Engineer: The target is a ferritin-like domain-containing protein from Betaproteobacteria, possibly just one domain of it, and the binder is an 82-residue minibinder.

Target sequence: MASPREHLEDWLRDAYAMERQAETLLHAQLKRIDHYPHLQDRLRLHLDDTLGQQTLVKACLKRLGTAPSALKDAAARIAGYGQVASNMMAVDEVMKGALAGYAFVQVEIAAYTALVAAAQSAGEAEIVACCERLLQQERDMAAWLLRHLPDLTTAFLGRSAADCIDANR

Starting design: SLKERAKLMTPQELVKEWFRIMNKAASDDSVTPSSVISQLEALLAESREKLKTASGKDAEIYRFLIDFSLLGIKEGEYIKAQ

A model of the two together, with the target as the first chain:
């Protein structure tokens, strides 16, 4: 039977992979978006947060002395992340990209919420504090996206109605 | 070789190949980290080359391939080092 500590280790590894994925997606989004400066600025800020999240999760893993997943498990995770990103990439509209990005952040919120509980159960107070900080960063991103979605929508609809060739970007 | 075949692949065929590599590794115990790394390096190199002259949707596909091949290579190297 897996202990609370063993589950914490597995889920921290998943979170590390998830944050590596987030960095990749944020770089891709920033390369595609030209005409929505508020979104661009927030994505740049979130990229900085994501890089910091990778460092903190790696430190948590090092503190626990955990080993990496087996190749099959890592490949399954990466294939899954690739499917999510491929679906986001297939939507080449800024609006649909923002919606998919919001969904990805909600997955991160769920992951860190579970990690806080797992770290508490394992008696890992420093990891609890770390995961709570990372959870708050993702909540702030989700709240920002939701709050700014109306203005992004209005800007997109205005550019689309003006027959702007670059409205989706 | 995959390196040679990749030169002749469309962007969509390259994505399909990336998924084939990863899904095979996820399901087949005989697949090694070195084999995955080698195959992803072939896709990475070709995607970088094709990106130089790509635009629009094709460029986005090559950026996906670059990002996710790099991710797979780095994770494969981490596993190999253990």
């Amino acid at each position: 039977m897996a202990s609370p500590r063993e589950h914490l280790e597995d889920w921290l590894r998943d979170a590390y992979a998830m944050e590596r994925q987030a960095e990749t997606l944020l770089h891709a989004q920033l390369k595609r978006i030209d005409h929505y400066p508020h979104l661009q600025d927030r994505l740049r800020l979130h990229l900085d947060d994501t890089l910091g999240q990778q460092t903190l999760v790696k430190a948590c893993l090092k503190r626990l002395g955990t080993a990496p997943s087996a190749l099959k498990d890592a490949a399954a995770r990466i294939a899954g992340y690739g499917q999510v990103a491929s679906n986001m990439m297939a939507v080449d509209e800024v609006m649909k990209g923002a919606l998919a990005g919001y969904a990805f952040v909600q997955v991160e919120i769920a992951a860190y919420t579970a990690l806080v509980a797992a770290a508490q159960s394992a008696g890992e107070a420093e990891i609890v504090a770390c995961c709570e900080r990372l959870l708050q960063q993702e909540r702030d991103m989700a709240a920002w996206l939701l709050r700014h979605l109306p203005d992004l929508t209005t800007a997109f609809l205005g550019r689309s109605a003006a027959d702007c060739i670059d409205a989706n970007r | 070789s995959l390196k040679e075949r990749a030169k002749l692949m469309t962007p969509q065929e390259l994505v399909k190949e990336w998924f084939r590599i990863m899904n095979k590794a996820a399901s087949d115990d005989s697949v090694t980290p070195s084999s995955v790394i080698s195959q992803l390096e072939a896709l990475l190199a070709e995607s970088r080359e094709k990106l130089k002259t790509a635009s629009g949707k094709d460029a986005e596909i090559y950026r996906f391939l670059i990002d996710f091949s790099l991710l797979g290579i780095k994770e494969g190297e981490y596993i190999k080092a253990q």

Where does the binder sit?

Analyst: On a helical surface, mainly from target L71 to M89. It mixes hydrophobic side chains such as L71, I78 and Y81 with small residues such as A75, A79 and G82, plus a charged K72. The binder faces it chiefly with helices 2 and 4. Every structure and outcome here is a computed prediction, with no assay behind it. Each variant is compared with the reference, the best design so far, which begins as the starting design.

Engineer: Binder R63, in helix 4, has no steady contact with the target. Is R63Y predicted to be a gain-of-affinity substitution?

Analyst: No, predicted affinity is about unchanged. The tyrosine makes no lasting contact either, so in this setting the swap seems to pass unnoticed at the interface. The reference stays.

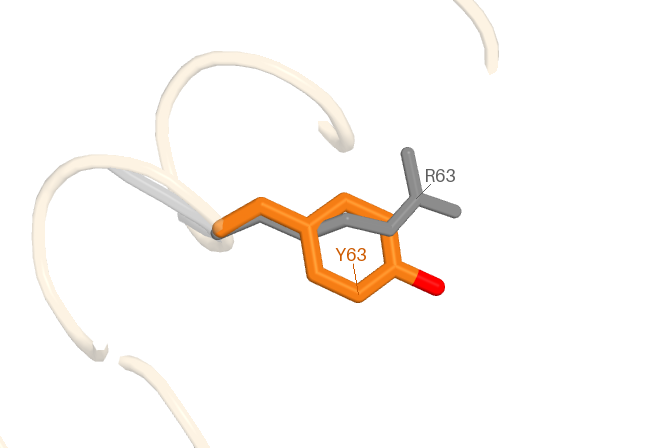
R63Y, with the old side chain in gray and the new one in orange; target residues, blue in these close-ups, are too distant to be drawn here. Throughout, dashed lines are the polar contacts of just the one model drawn; some don't hold up in repeat predictions, and the text doesn't count them.

Engineer: Binder Q12, in helix 2, also lacks a steady partner on the target. Should I expect Q12E to boost binding?

Analyst: No, expect essentially no change. Glutamate keeps the shape of glutamine and adds a negative charge, but it finds nothing on the target to pair with. The edit is not kept.

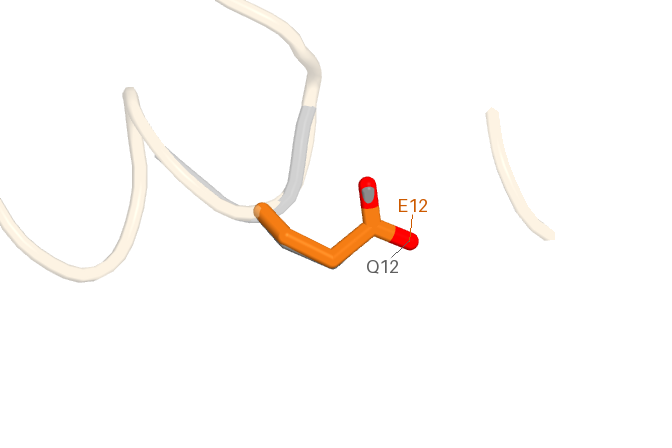
Q12E, with no target residue near enough to show.

Engineer: Binder L71, in helix 4, rests against target I78. What is the expected effect of L71G?

Analyst: It is expected to diminish binding greatly, and the variant has no reliable docked structure. Glycine removes the hydrophobic side chain that meets I78 and also tends to destabilize helices. Either effect could be responsible, and leucine stays.

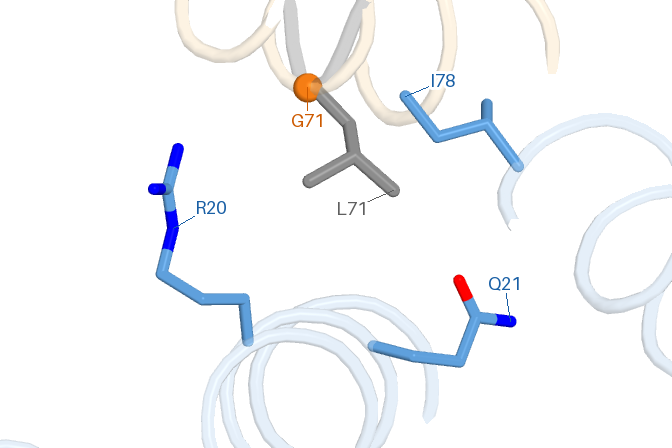
L71G, with target R20, Q21 and I78.

Engineer: Binder T32, in a loop, only grazes target L71. Does the T32Y variant lose affinity in the prediction?

Analyst: No, predicted affinity is roughly preserved. Tyrosine brushes target L71 just as lightly, so the ring appears to fit without adding useful packing. The reference is unchanged.

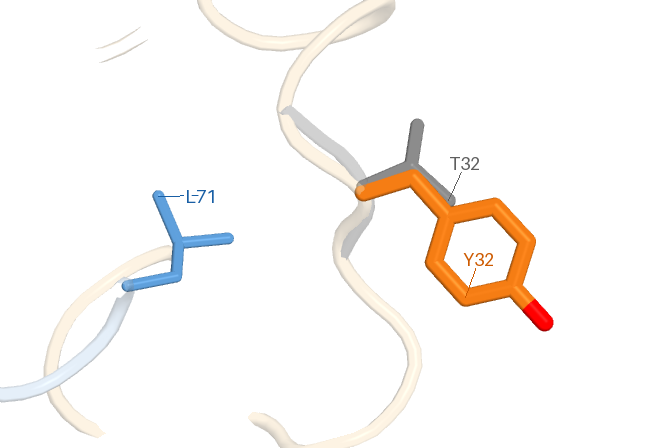
T32Y, beside target L71.

Engineer: Binder M22, in helix 2, lies against target A75 and I78. Would M22Y hurt the binder's modelled grip?

Analyst: Yes, it is predicted to weaken binding severely, and no convincing complex emerges. Methionine is slender and flexible, which suits a close fit against a helix. A rigid ring with a polar tip probably cannot occupy the same space, so methionine remains.

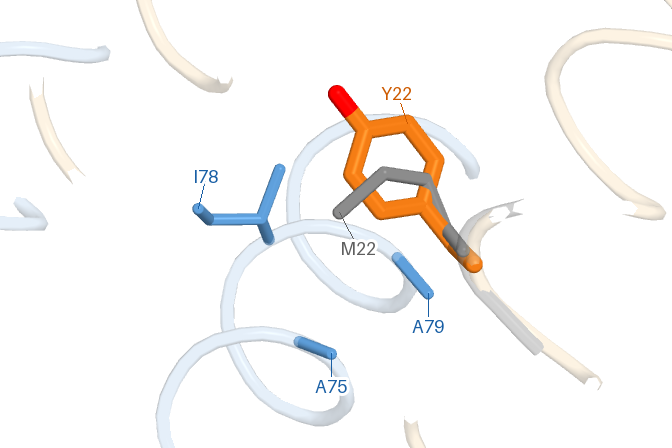
M22Y, with target A75, I78 and A79.

Engineer: Binder P33, in helix 3, contacts target L71. Does P33Y make the binder bind better in the model?

Analyst: No, it is predicted to bind worse. Tyrosine still meets target L71, but binder I79 shifts from that leucine to target A70. The larger residue may disturb the packing around the leucine, and losing proline may also alter the local backbone. The edit is dropped.

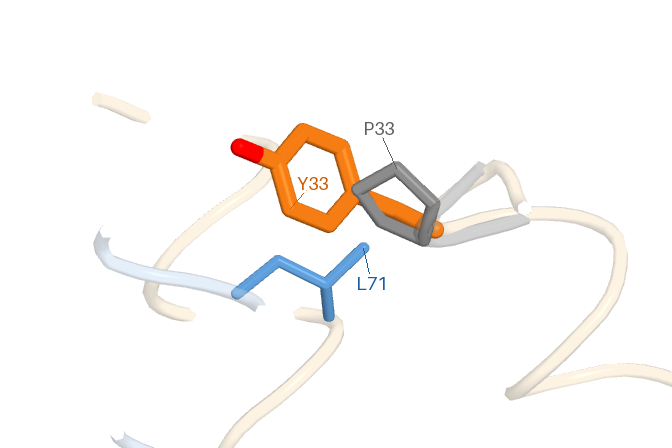
P33Y, beside target L71.

Engineer: Binder S27, in helix 2, makes only glancing contact with target K72. Is S27E a predicted gain in affinity?

Analyst: No, it reduces predicted affinity sharply, leaving the binder's placement uncertain. Glutamate beside lysine sounds attractive, but a salt bridge needs the right geometry, and binder D29 already pairs with K72. Crowding or excess negative charge could be the trouble, though the contacts don't settle it. Serine stays.

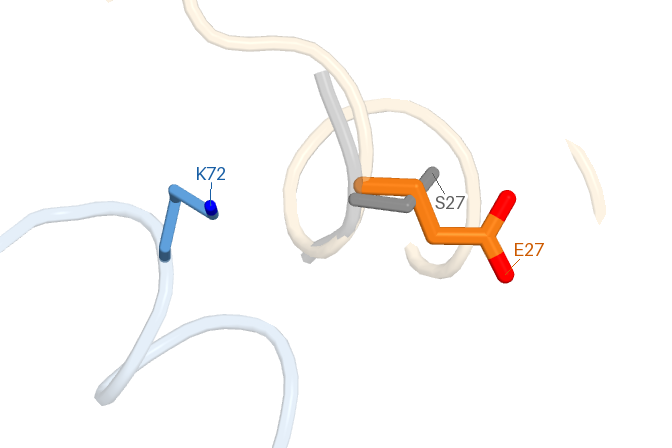
S27E, with target K72.

Engineer: Binder Q82, the residue at the C terminus, has no steady target contact. Should I expect a boost from Q82W?

Analyst: No, expect about the same binding. Tryptophan does reach target T66, A67 and P68, but contacts made from a chain end that is probably mobile may be worth little. It is not carried forward.

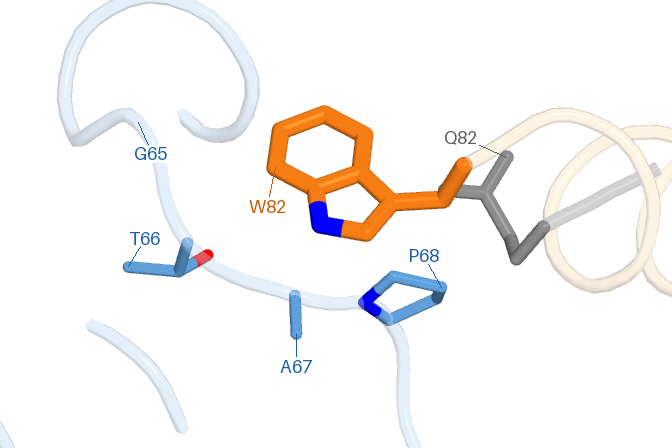
Q82W, with target G65, T66, A67 and P68.

Engineer: Binder F19, in helix 2, covers target G82 and Q83. In short, what is F19E expected to do to binding?

Analyst: Diminish it greatly, with no dependable binding pose predicted. Glycine has no side chain, so G82 leaves a shallow patch that a flat ring can lie over. Glutamate likely gives up that fit while placing a charge where it is costly to bury. The reference holds.

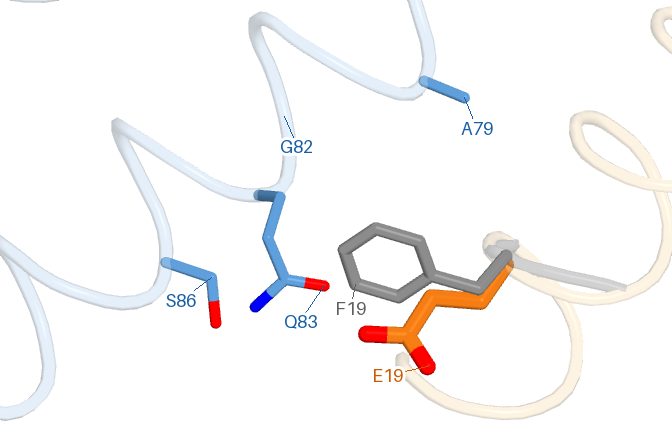
F19E, with target A79, G82, Q83 and S86.

Engineer: Binder E75, in helix 4, sits against target I78. Does the E75L variant lose predicted affinity?

Analyst: Yes, affinity is predicted to fall. Leucine still touches I78 and picks up no new partner. A hydrophobic neighbor does not always call for a hydrophobic residue: glutamate can pack with its carbon stem while its polar end stays in water, which may suit this spot. The edit is discarded.

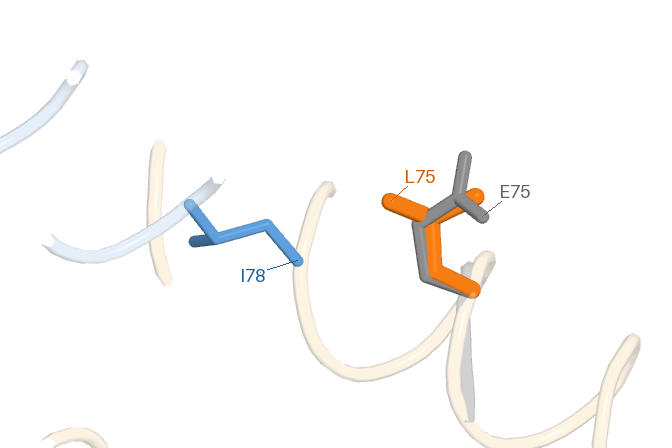
E75L, beside target I78.

Engineer: Back to binder F19, which lies over target G82 and Q83. Would F19M hurt the predicted grip?

Analyst: Yes, it would weaken modelled binding, though less than glutamate does. Methionine keeps target G82 but loses Q83, and binder F68 slips off target G82 and A85. New contacts, binder Q12 with target M89 and binder F64 with target Y81, don't compensate. The ring's shape seems to matter beyond its hydrophobicity, so phenylalanine stays.

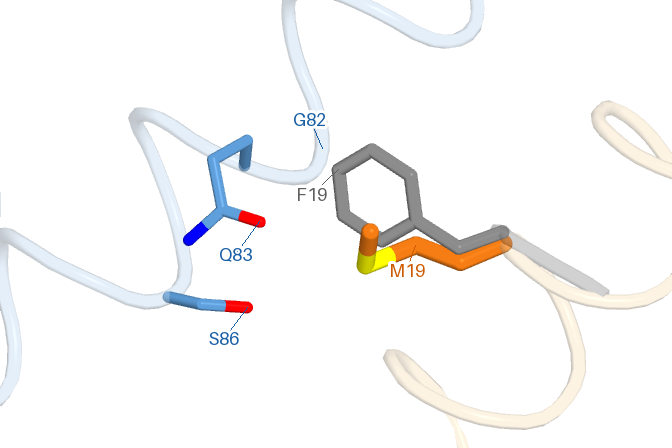
F19M, with target G82, Q83 and S86.

Engineer: Binder D67, in helix 4, has no steady contact with the target. Does D67N make the binder bind better, as modelled?

Analyst: Yes, predicted binding goes up. Asparagine has no stable target partner either, so the contacts don't explain the gain. Removing a negative charge while keeping the shape might ease electrostatic strain within the binder or toward the target. The D67N variant becomes the reference.

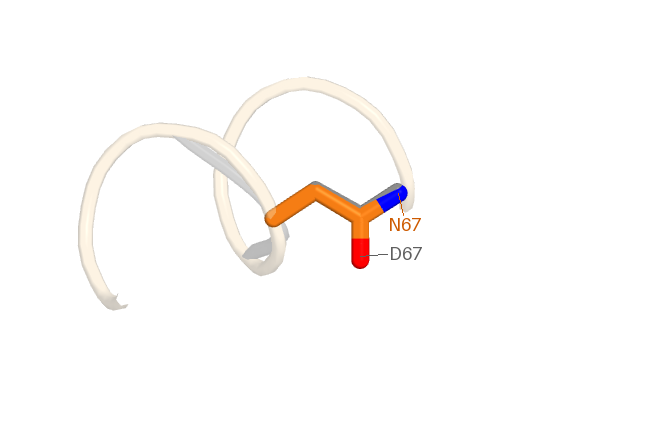
D67N, with no target residue close enough to appear.

Engineer: In this reference, binder E75 still leans on target I78. Is E75W predicted to raise affinity?

Analyst: No, it reduces predicted affinity by a large margin. Tryptophan keeps the I78 contact and adds no other. As with leucine, a largely nonpolar group replaces a polar end, and the extra bulk plausibly makes the fit poorer still. It is not adopted.

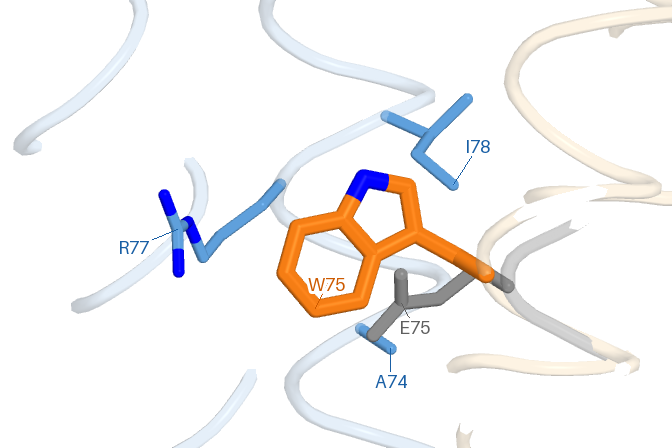
E75W, with target A74, R77 and I78.

Engineer: Binder A25, in helix 2, lightly brushes target L71, K72 and A75. Should I expect A25S to boost binding?

Analyst: No, expect little difference. Serine skims the same residues. It is only a hydroxyl larger than alanine, and that addition seems neither to crowd the target nor to find a useful partner. The reference keeps alanine.

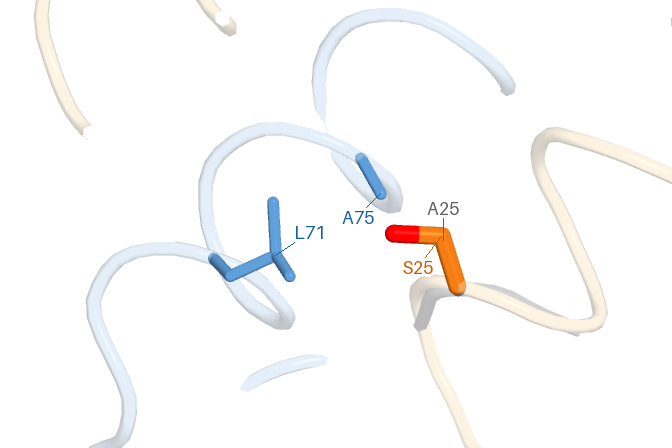
A25S, with target L71 and A75.

Engineer: Take binder E75 again, next to target I78. What is the expected effect of E75Q?

Analyst: It is expected to have about no effect. Glutamine retains I78 and also touches target A74. Set beside leucine and tryptophan, this suggests the position favors a slim side chain with a polar end, and that the charge itself is dispensable. With no gain, glutamate stays.

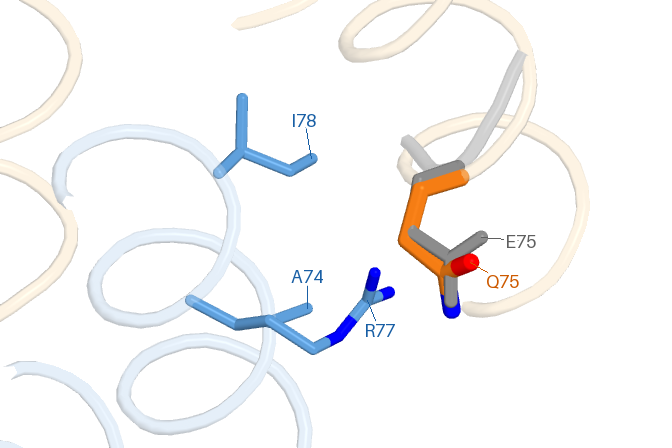
E75Q, with target A74, R77 and I78.

Engineer: Binder F64, in helix 4, presses against target G82, A85 and M89. Does the F64S variant lose affinity in the prediction?

Analyst: No, it gains predicted affinity, even though serine makes no steady target contact. The contacts alone don't account for that. Perhaps the ring crowds an area that binder F19 and F68 also cover, and a small residue lets the helices settle better. The reference now carries D67N+F64S.

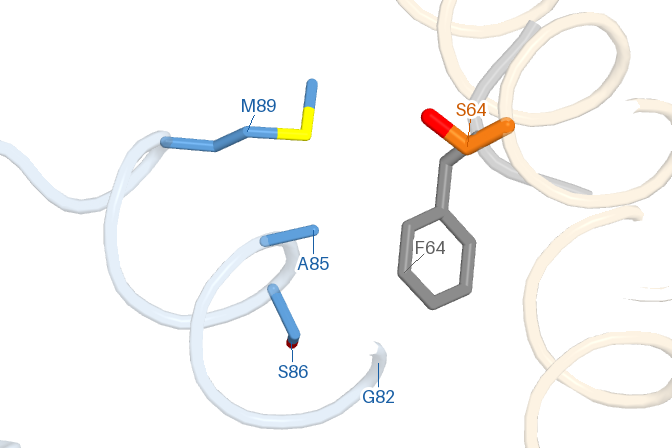
F64S, with target G82, A85, S86 and M89.

Engineer: Binder R63 still has no steady target contact, but its neighbors have changed. Would R63Y hurt the modelled grip of this reference?

Analyst: Yes, it is predicted to weaken binding greatly. Tyrosine now touches target T24. Binder F19 gains target S86, binder V36 gains target L71 and binder E60 gains target A28, while binder D29 moves away from target D10 and D14. Those changes suggest a shifted, less favorable seating. The same edit is neutral in the starting design, so its effect apparently depends on D67N, F64S or both. Arginine stays.

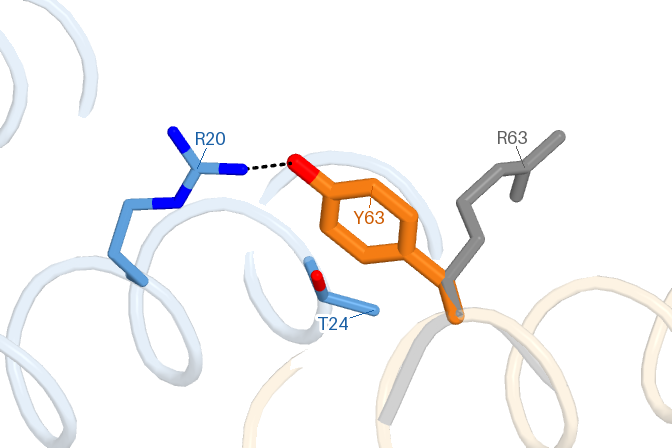
R63Y, with target R20 and T24.

Engineer: Binder D29, in a loop, forms a salt bridge with target K72. It also touches target D10 and lies near the like charges of both D10 and target D14. Does D29Y improve predicted binding?

Analyst: No, it is predicted to bind far worse, with no trustworthy pose. Tyrosine would remove the repulsion, but it also forfeits the salt bridge and puts a large ring among charged residues. Those costs likely outweigh any relief, and the edit is not kept.

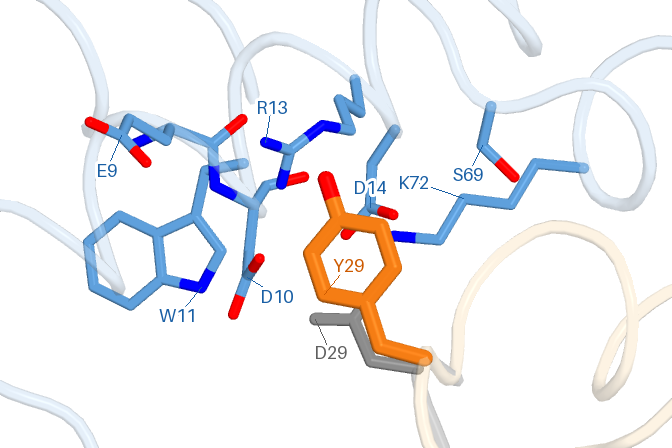
D29Y, with nearby target residues including D10, R13, D14 and K72.

Engineer: Which design is best overall?

Analyst: The one with F64S+D67N. It is predicted to bind far better than the starting design, and its interface is modelled with confidence.

Final design: SLKERAKLMTPQELVKEWFRIMNKAASDDSVTPSSVISQLEALLAESREKLKTASGKDAEIYRSLINFSLLGIKEGEYIKAQ

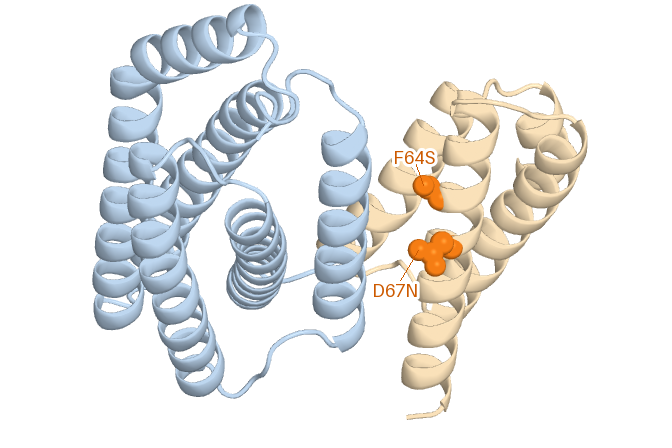
The final complex, with the target in pale blue, the binder in pale orange and the side chains changed by F64S+D67N as orange spheres.

Engineer: What does this target want from a binder?

Analyst: The predictions favor close hydrophobic packing around target I78 and G82. At binder positions, that means an aromatic ring at F19, a flexible nonpolar chain at M22 and an aliphatic side chain at L71. Binder W18, A26, F68 and I79 also line the interface, though no variant tests them. Binder P33 suits target L71 better than tyrosine does.

Around that core, the predictions favor binder D29 paired with target K72, and a slim polar residue at binder position 75, where glutamate forms a salt bridge with target R77 in the final design. They also prefer small serine at binder position 64 and neutral asparagine at 67, although neither steadily touches the target.

They disfavor glutamate at binder positions 19 and 27, glycine at 71, leucine or tryptophan at 75, and tyrosine at 22, 29 and 33, as well as at 63 once F64S+D67N is present. Added bulk brings no predicted gain in any of these variants, even where it makes new contacts.